# Mutating an antibody against KhpA

The target is the RNA-binding protein KhpA from Candidatus Levybacteria, possibly just one domain of it: MKDKLVTLVKSIVEQEDKVEVEESSEGGVVNLTIKVDPEEIGKVIGKGGKVIKSLRNVMKIAAMKQNIKVFVNLAENPQ

The starting antibody Fv, numbered sequentially along each chain, is: VH: EVQLQQSGAELVKPGASVKLSCTASGFNIKSYYIHWVKQRPEQGLEWIGRIYPKNGNTRYDPKFQGKATITADTSSNSAYLQVSSLTSEDTAVYYCARLSTQTLVLDYWGQGTSVTVSS VL: DIQMTQTTSSLSASLGDRVTISCRASQDASDLVNWYQQKPDGTVKLLIYYADVLQSGVPSRFSGSGSGTDYSLTISNLEQEDVATYFCQQFKKYPYTFGGGTKLEIK

Structure prediction before any mutation:
């Protein structure tokens, strides 16, 4: 799960070396938190949130195939 | 149900300090940034700063550095705003709000606490 | 800092009207702009985020638009419950900043 999301986010941003995904599990649910260069958070969100919605949909499909539940979160660092 | 319950109205004298509380229900404050916003009478909203209660990390608007102090207590599921050296400029309603981890927007707000600084 | 300007401080309209509230950022906000409603009792609710995404539970007569430095909130079919002050807010850069607000009244 984590590595797939890292690959997807790296394809969206220019500062690939600043892409991190933090994984945590709680109650059988996997939480993935995206961290990018603060100046590039808008690229991960996309107009109308369309990019982050697409990332969530891709990760949801992948999670279903493994019978796990995944949530994709954003790190708080808007600058 | 997600709620932020703020402490009651305060009437305080110039030069004093006040400490306002914001208690969460329906979620664990530990995992969410809590923001504080000021509104003077008949005026707009001013962002004061925010805290991440899990580690206590804060960030402030420079205008409030030294004036405002944001703290949290994860055991009581609460965040606090202290405003020091009160003047008439500190007469305002103070709001707390939760930052969504999914959107990075302030999705739930407390009801606000009125602070009146009077001579 | 990014300054947010709402040049209209108050606005009066009739029930059923369509109103548009403008907000300008001093520099590109990259659609990282929210709209809030503050009712007369002080209650604050998120209406719109990312410039044009409607928050869950908000009536569809509210809509947002804009990009770059120019953003707007539109209320169609104005209802009495829409009497409130409306604020835009940018969250691209710290400090977060709000517009001065537009007070909407029904005449």
């Amino acid at each position: 799960m984590k590595d797939k999301l890292v690959t997807l986010v790296k394809s969206i941003v220019e500062q690939e070396d600043k892409v991190e995904v933090e994984e945590s599990s709680e109650g059988g649910v996997v939480n993935l938190t995206i961290k990018v260069d603060p100046e590039e958070i808008g690229k991960v969100i996309g107009k109308g949130g369309k990019v982050i919605k697409s990332l969530r949909n891709v990760m949801k499909i992948a999670a279903m195939k493994q019978n796990i539940k995944v949530f994709v979160n954003l790190a708080e660092n808007p600058q | 149900e997600v709620q932020l319950q703020q402490s009651g109205a305060e009437l305080v004298k110039p030069g004093a300090s006040v400490k306002l509380s914001c208690t969460a229900s329906g979620f664990n404050i530990k995992s969410y940034y809590i923001h504080w916003v000021k509104q003077r009478p008949e005026q707009g909203l001013e962002w004061i700063g925010r805290i991440y209660p899990k580690n206590g990390n804060t960030r402030y608007d420079p205008k409030f550095q030294g004036k405002a102090t944001i703290t949290a207590d994860t055991s009581s599921n609460s965040a606090y705003l202290q405003v020091s050296s009160l003047t008439s400029e500190d007469t305002a309603v103070y709001y707390c709000a939760r930052l969504s981890t999914q959107t990075l927007v302030l999705d739930y707000w407390g009801q606000g606490t009125s602070v009146t600084v009077s001579s | 800092d990014i300054q947010m300007t709402q040049t209209t401080s108050s606005l009066s309209a009739s029930l059923g009207d369509r109103v548009t509230i403008s907000c300008r950022a001093s520099q590109d906000a990259s659609d990282l702009v929210n709209w809030y409603q503050q009712k007369p009792d002080g209650t604050v609710k998120l209406l719109i985020y990312y410039a044009d995404v409607l928050q869950s539970g908000v009536p569809s007569r509210f809509s947002g638009s804009g990009s770059g430095t120019d953003y707007s909130l539109t209320i169609s079919n104005l209802e009495q419950e829409d009497v409130a002050t409306y604020f835009c807010q940018q969250f691209k850069k710290y400090p977060y900043t709000f517009g001065g607000g537009t007070k909407l009244e029904i005449k």

Every structure and binding outcome here comes from a computed prediction, not a measurement.

## Round 1: light Y96→L

Does light Y96→L improve predicted affinity? No, it drops. In CDR-L3, the tyrosine hydrogen-bonds to target E76. Leucine has no hydroxyl to offer that acidic residue, which may be why the variant cannot be placed reliably on the target. The starting design remains the baseline.

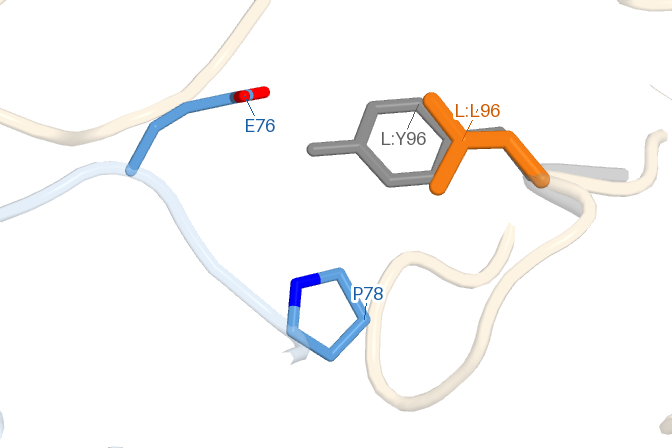
Light Y96→L near target E76 and P78, with the old side chain gray, the new one orange and target residues blue. Here and below, any dashes link polar atoms that lie close in one sampled model; the discussion ignores those that don't recur across predictions.

## Round 2: light L32→M

Does light L32→M favor or disfavor predicted binding? It favors it. In CDR-L1, leucine rests against target G42, whereas methionine lies against target I41. The longer, more flexible side chain plausibly reaches that hydrophobic neighbor without crowding the helix. This variant becomes the baseline.

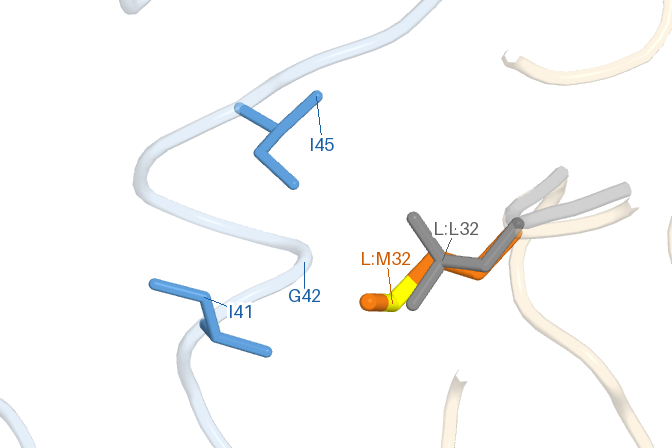
Light L32→M beside target I41, G42 and I45.

## Round 3: heavy R50→Q

Is heavy R50→Q worth synthesizing? No, it is predicted to bind worse. This CDR-H2 arginine forms a salt bridge with target E76 in the starting design, though in the current baseline it only grazes target E76, N77 and P78. Glutamine leaves the binding mode uncertain. Positive charge near E76 may help even without close contact, and arginine stays.

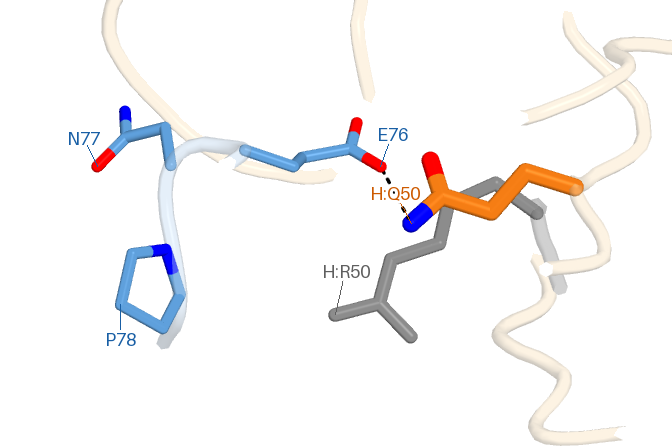
Heavy R50→Q near target E76, N77 and P78.

## Round 4: heavy T101→P

Is modelled binding tighter, looser or the same with heavy T101→P? Tighter. Both residues at this CDR-H3 position sit against target N73 and share a backbone-to-backbone hydrogen bond with target L74, so the contacts don't explain the gain. Proline restricts backbone motion and may hold the loop in a shape that suits the target's strand. It joins the baseline.

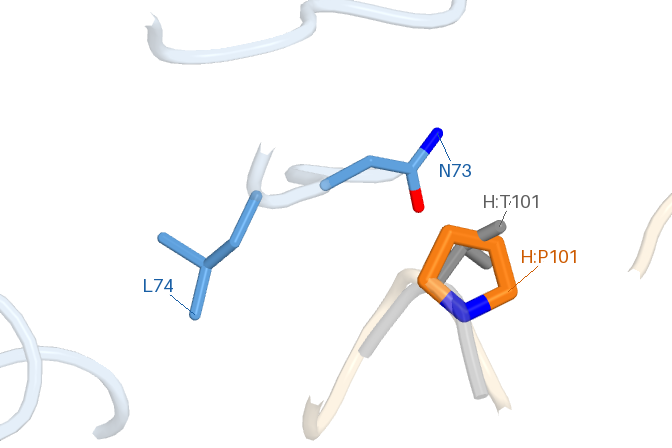
Heavy T101→P alongside target N73 and L74.

## Round 5: light K92→Y

Does light K92→Y raise predicted affinity? No, it falls sharply. The CDR-L3 lysine only brushes target P38 and E39, yet with tyrosine no dependable complex emerges. Lost attraction to the acidic E39 could be responsible, as could the bulk of the ring. Lysine is kept.

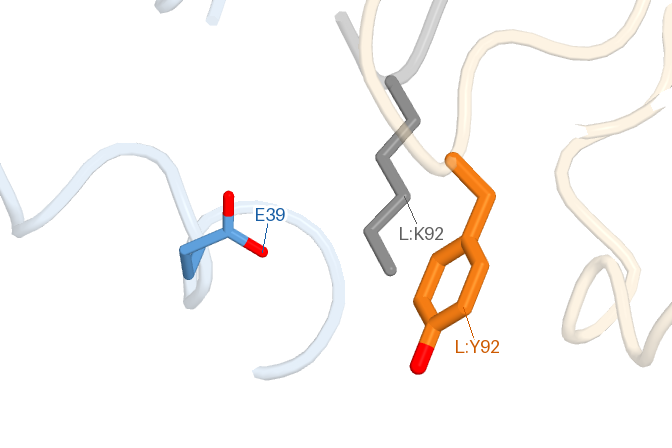
Light K92→Y near target E39.

## Round 6: light Y94→D

Does light Y94→D help or hinder predicted binding? It hinders it badly. This CDR-L3 tyrosine hydrogen-bonds to target E76 and lies along target E76, N77 and P78. Aspartate removes the ring and brings a negative charge toward a glutamate, likely reasons why the variant finds no convincing fit. The baseline stands.

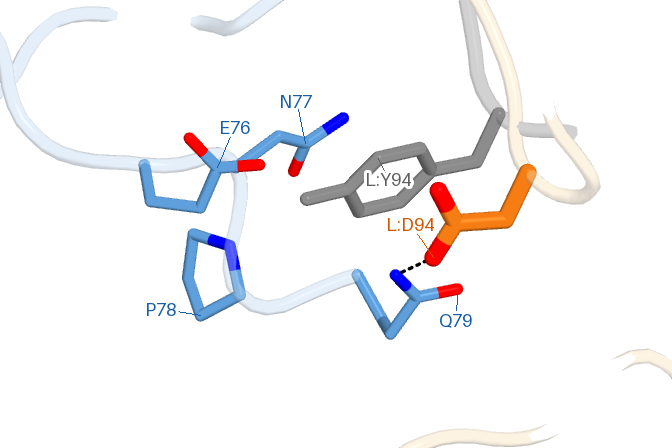
Light Y94→D beside target E76, N77, P78 and Q79.

## Round 7: heavy Y33→F, heavy L104→P and light Y50→D

Is a variant with heavy Y33→F, heavy L104→P and light Y50→D worth making? No, it is expected to bind far worse. In the baseline, heavy Y33 in CDR-H1 meets target E76, heavy L104 in CDR-H3 meets target L74 and E76, and light Y50 in CDR-L2 covers target I45, G48 and G49.

The variant has no reliable placement and is dropped. It loses a hydroxyl, constrains a loop and puts a charge against a nonpolar patch, and this round cannot separate those effects.

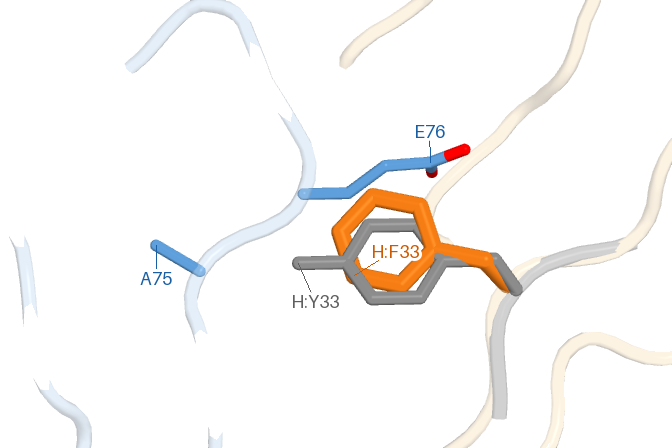
Heavy Y33→F near target A75 and E76, with the variant laid onto the baseline's pose.

## Round 8: light D31→K

What is the verdict on light D31→K: tighter, looser or the same in the model? Much looser. The CDR-L1 aspartate forms a salt bridge with target K47. Lysine would set one positive charge against another, and that repulsion may explain why the complex is no longer well defined. The mutation is discarded.

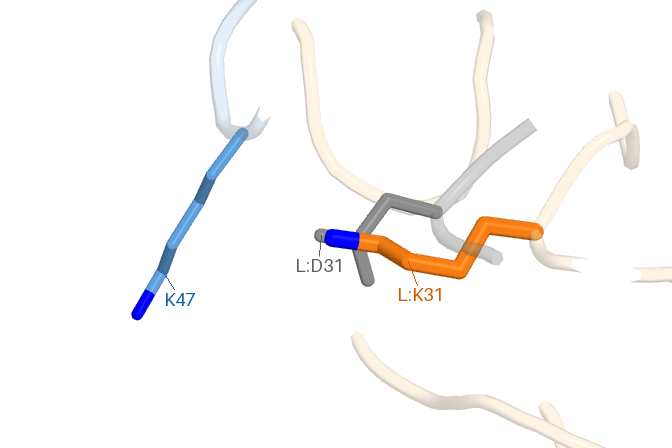
Light D31→K near target K47.

## Round 9: heavy Y33→F

Does heavy Y33→F alone improve computed affinity? No, it drops steeply. Tyrosine presses against target E76, and although phenylalanine keeps the ring, the variant cannot be positioned with confidence. Only the hydroxyl differs, which suggests that a polar group matters beside this charged part of the target. Tyrosine stays.

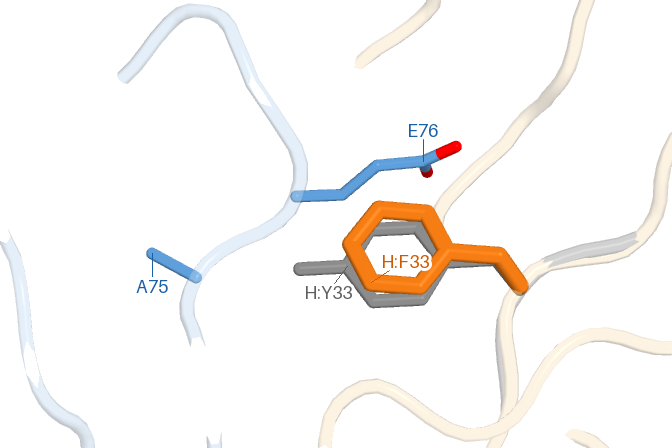
Heavy Y33→F overlaid on the baseline's pose, with target A75 and E76.

## Round 10: heavy L99→Y, P101→A and L104→D

Do heavy L99→Y, P101→A and L104→D favor or disfavor modelled binding? They strongly disfavor it. All three lie in CDR-H3, where L99 contacts target E76, P101 meets target N73 and L74, and L104 leans on target L74 and E76.

No trustworthy arrangement emerges, and the baseline holds. Tyrosine may crowd the site, alanine may loosen the loop, and aspartate seems a poor partner for a leucine and a glutamate, but none can be singled out.

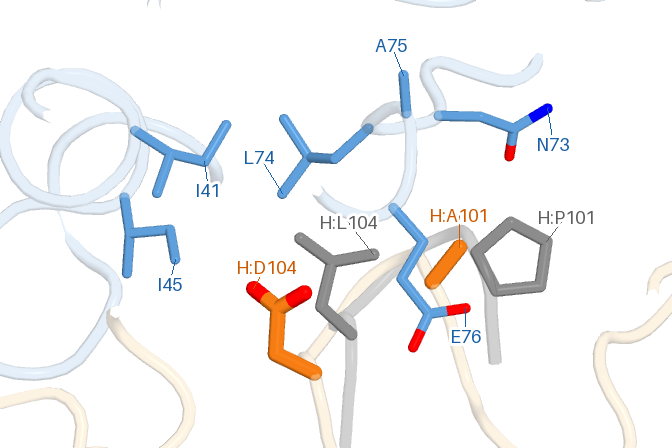
Heavy P101→A and L104→D laid onto the baseline's pose, with target I41, I45 and N73 through E76.

## Round 11: light D31→N, M32→L and D52→N

Is a variant with light D31→N, M32→L and D52→N worth synthesizing? Likely yes, as it is predicted to bind more tightly. Light N31 gives up the salt bridge and only skims target K47. Light position 32, back to its original leucine, trades target I41 for I45 while keeping G42. In CDR-L2, light D52 grazes target K47 and G48, and N52 grazes just G48.

The salt bridge is apparently dispensable here, so the trouble in round 8 may lie more in the added positive charge. The contacts don't reveal which mutation brings the gain. All three enter the baseline.

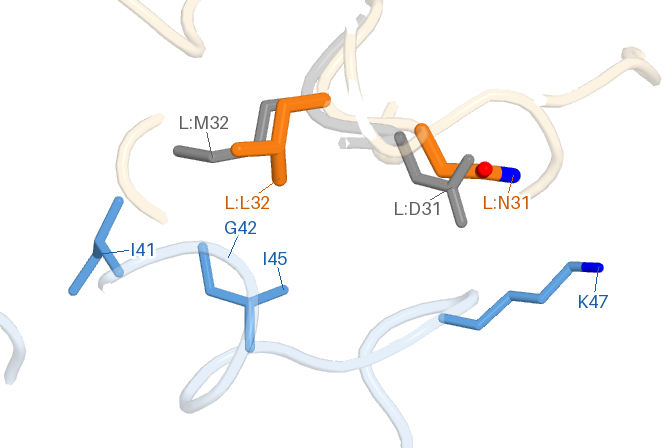
Light M32→L and D31→N near target I41, G42, I45 and K47.

## Round 12: light Y96→L

On this baseline, does light Y96→L make predicted binding tighter, looser or the same? Looser. Tyrosine both touches and hydrogen-bonds to target E76, while leucine makes no consistent contact. E76 also loses its hydrogen bonds with heavy H35 and R50 and its packing against heavy L99.

A new hydrogen bond from heavy R59 to the backbone of target N77 evidently doesn't compensate. The residues around target E76 seem to work as a network, and tyrosine is retained.

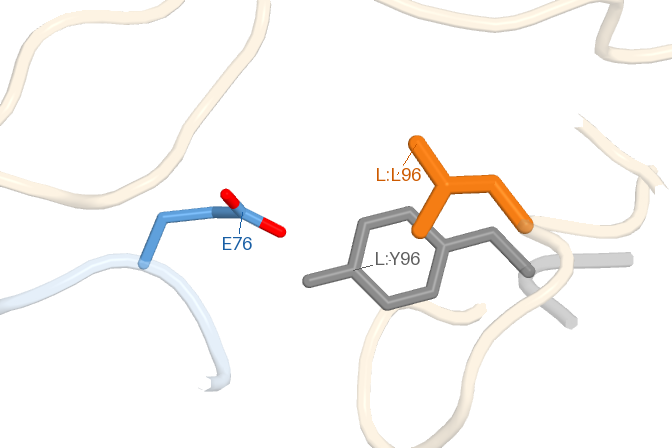
Light Y96→L beside target E76.

## Round 13: heavy Y33→F

Does heavy Y33→F improve the current baseline's predicted affinity? No, it falls a long way. Here the tyrosine hydrogen-bonds to the backbone of target E76 as well as packing against the residue. Phenylalanine preserves only the packing, and heavy R50 loses its own bond to that backbone, although heavy L104 gains contact with target A75. This points again to the hydroxyl, and the baseline keeps it.

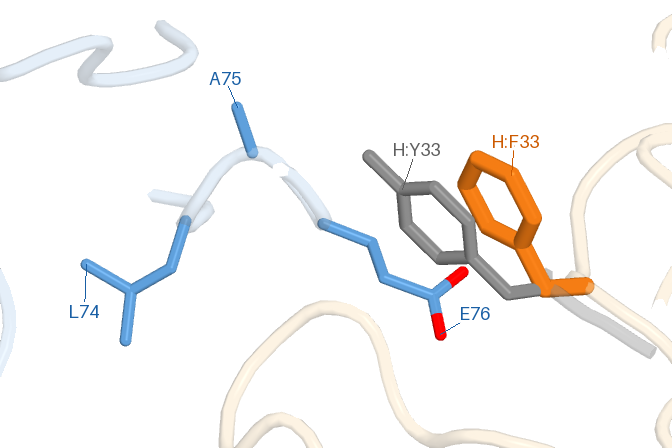
Heavy Y33→F near target L74, A75 and E76.

## Round 14: heavy Q102→E

Does heavy Q102→E work for or against predicted binding? Strongly against. This CDR-H3 glutamine uses its backbone to hydrogen-bond with target R56, whereas glutamate makes only glancing contact with target I52 and R56. The antibody shifts, heavy H35 and R50 lose hydrogen bonds to target E76, and light L32 leaves target G42.

An acid near an arginine looks attractive, but no salt bridge appears, and the charge may instead disturb how the loop sits. Glutamine stays.

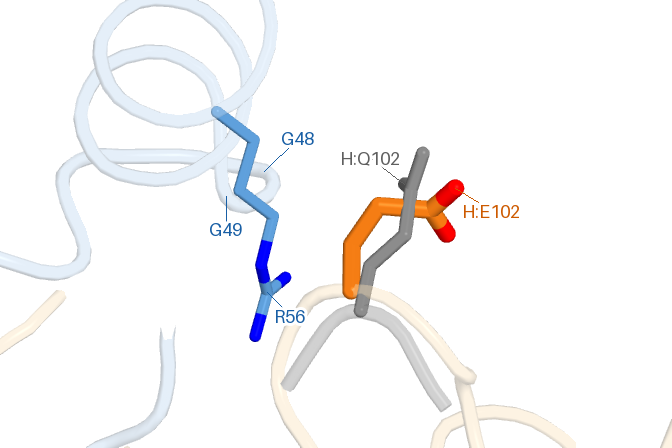
Heavy Q102→E near target G48, G49 and R56, with the old binder laid onto the new pose.

## Round 15: heavy Y33→L, light N31→G and light L32→I

Is it worth making a variant with heavy Y33→L, light N31→G and light L32→I? No, its computed binding is far weaker. The mutations affect heavy Y33's hold on target E76, light N31's faint contact with target K47, and light L32's fit against target G42 and I45.

The resulting geometry is uncertain, and the variant is set aside. Losing the tyrosine is a reasonable suspect given rounds 9 and 13, but glycine's flexibility and isoleucine's branching could also contribute.

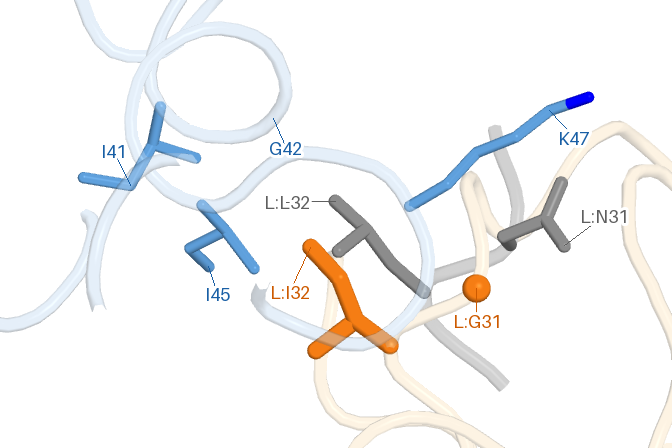
Light L32→I and N31→G beside target I41, G42, I45 and K47.

## Round 16: light L32→F

Tighter, looser or the same: what is predicted for light L32→F? Far looser. Leucine nestles against target G42 and I45, while phenylalanine yields no clear binding mode. Glycine lets a neighbor come close to the helix backbone, in a space that seems to accept leucine or methionine but not a rigid ring. Leucine remains.

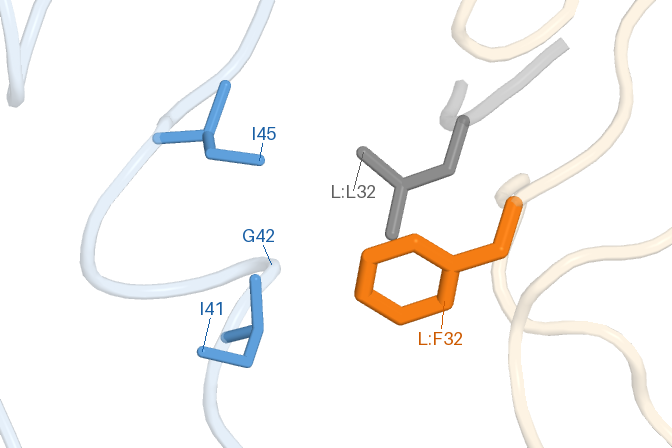
Light L32→F near target I41, G42 and I45.

## Round 17: heavy L106→M

Does heavy L106→M improve predicted affinity? Yes, it does. Neither residue at this CDR-H3 position has a lasting contact with the target. Elsewhere, heavy R59 gains a hydrogen bond to the backbone of target P78, and light Y96 gains packing against the same proline. The effect is presumably indirect, perhaps through the antibody's internal packing. Methionine joins the baseline.

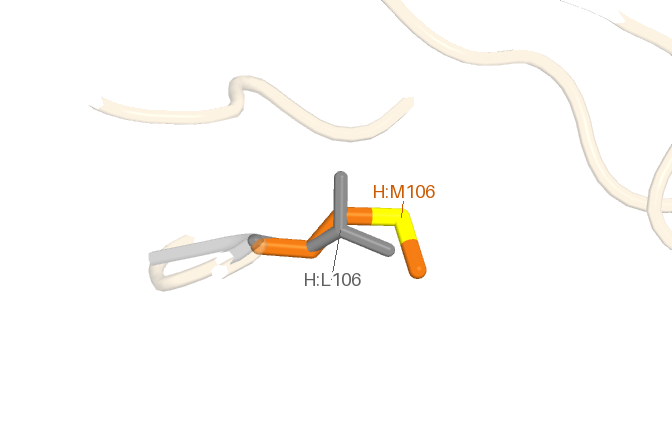
Heavy L106→M, with no target residue close enough to draw.

## Round 18: heavy L99→M

Does heavy L99→M favor or disfavor computed binding? It disfavors it heavily. Leucine sits against target E76, but methionine hardly meets it, and heavy Y33, H35 and R50 all lose hydrogen bonds to that residue. Leucine's branched shape may hold the glutamate where its partners can reach it. The baseline is unchanged.

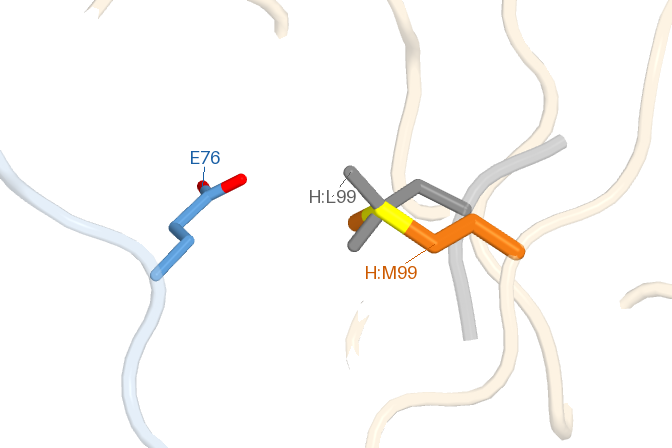
Heavy L99→M beside target E76.

## What KhpA wants from a binder

The best design comes from round 17 and is predicted to bind far better than the start. It carries heavy T101→P and L106→M with light D31→N and D52→N: VH: EVQLQQSGAELVKPGASVKLSCTASGFNIKSYYIHWVKQRPEQGLEWIGRIYPKNGNTRYDPKFQGKATITADTSSNSAYLQVSSLTSEDTAVYYCARLSPQTLVMDYWGQGTSVTVSS VL: DIQMTQTTSSLSASLGDRVTISCRASQDASNLVNWYQQKPDGTVKLLIYYANVLQSGVPSRFSGSGSGTDYSLTISNLEQEDVATYFCQQFKKYPYTFGGGTKLEIK

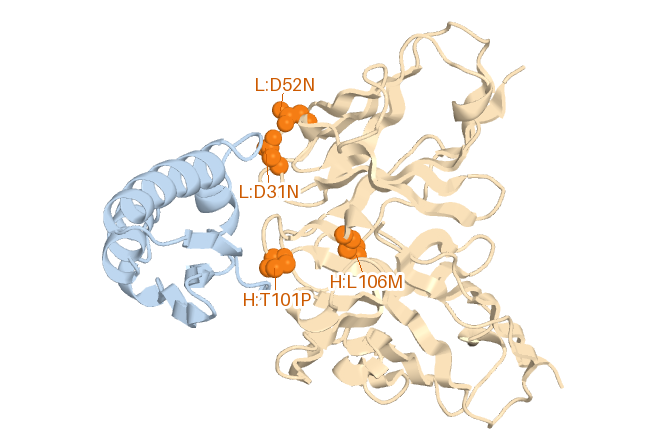
The final complex, with the target pale blue, the binder pale orange and side chains that differ from the start as orange spheres.

Above all, the predictions favor a pocket of hydrogen-bond donors around target E76. Heavy Y33, H35 and R50 and light Y94 and Y96 supply the bonds, heavy R50 adds a salt bridge, and heavy L99 and L104 provide nonpolar walls. Next door, heavy R59 holds target N77 and P78.

Along target N73 and L74, they favor proline at heavy 101, followed by a neutral glutamine at heavy 102 whose backbone meets target R56. Methionine is preferred to leucine at heavy 106, away from direct contact.

The target surface from I41 to G49 suits hydrophobic packing, with leucine or methionine at light 32 alongside light Y50 and V53. Light K92 and K93 pair their positive charges with target E39. Neutral asparagines fit at light 31 and 52, though they are tested only as part of a combination.

The predictions argue against a positive charge facing target K47, an acid at light 94 or heavy 102, and an aromatic ring at light 32 or 92. Around target E76, avoid even mild-looking swaps such as heavy Y33→F or L99→M, each of which carries a large predicted cost.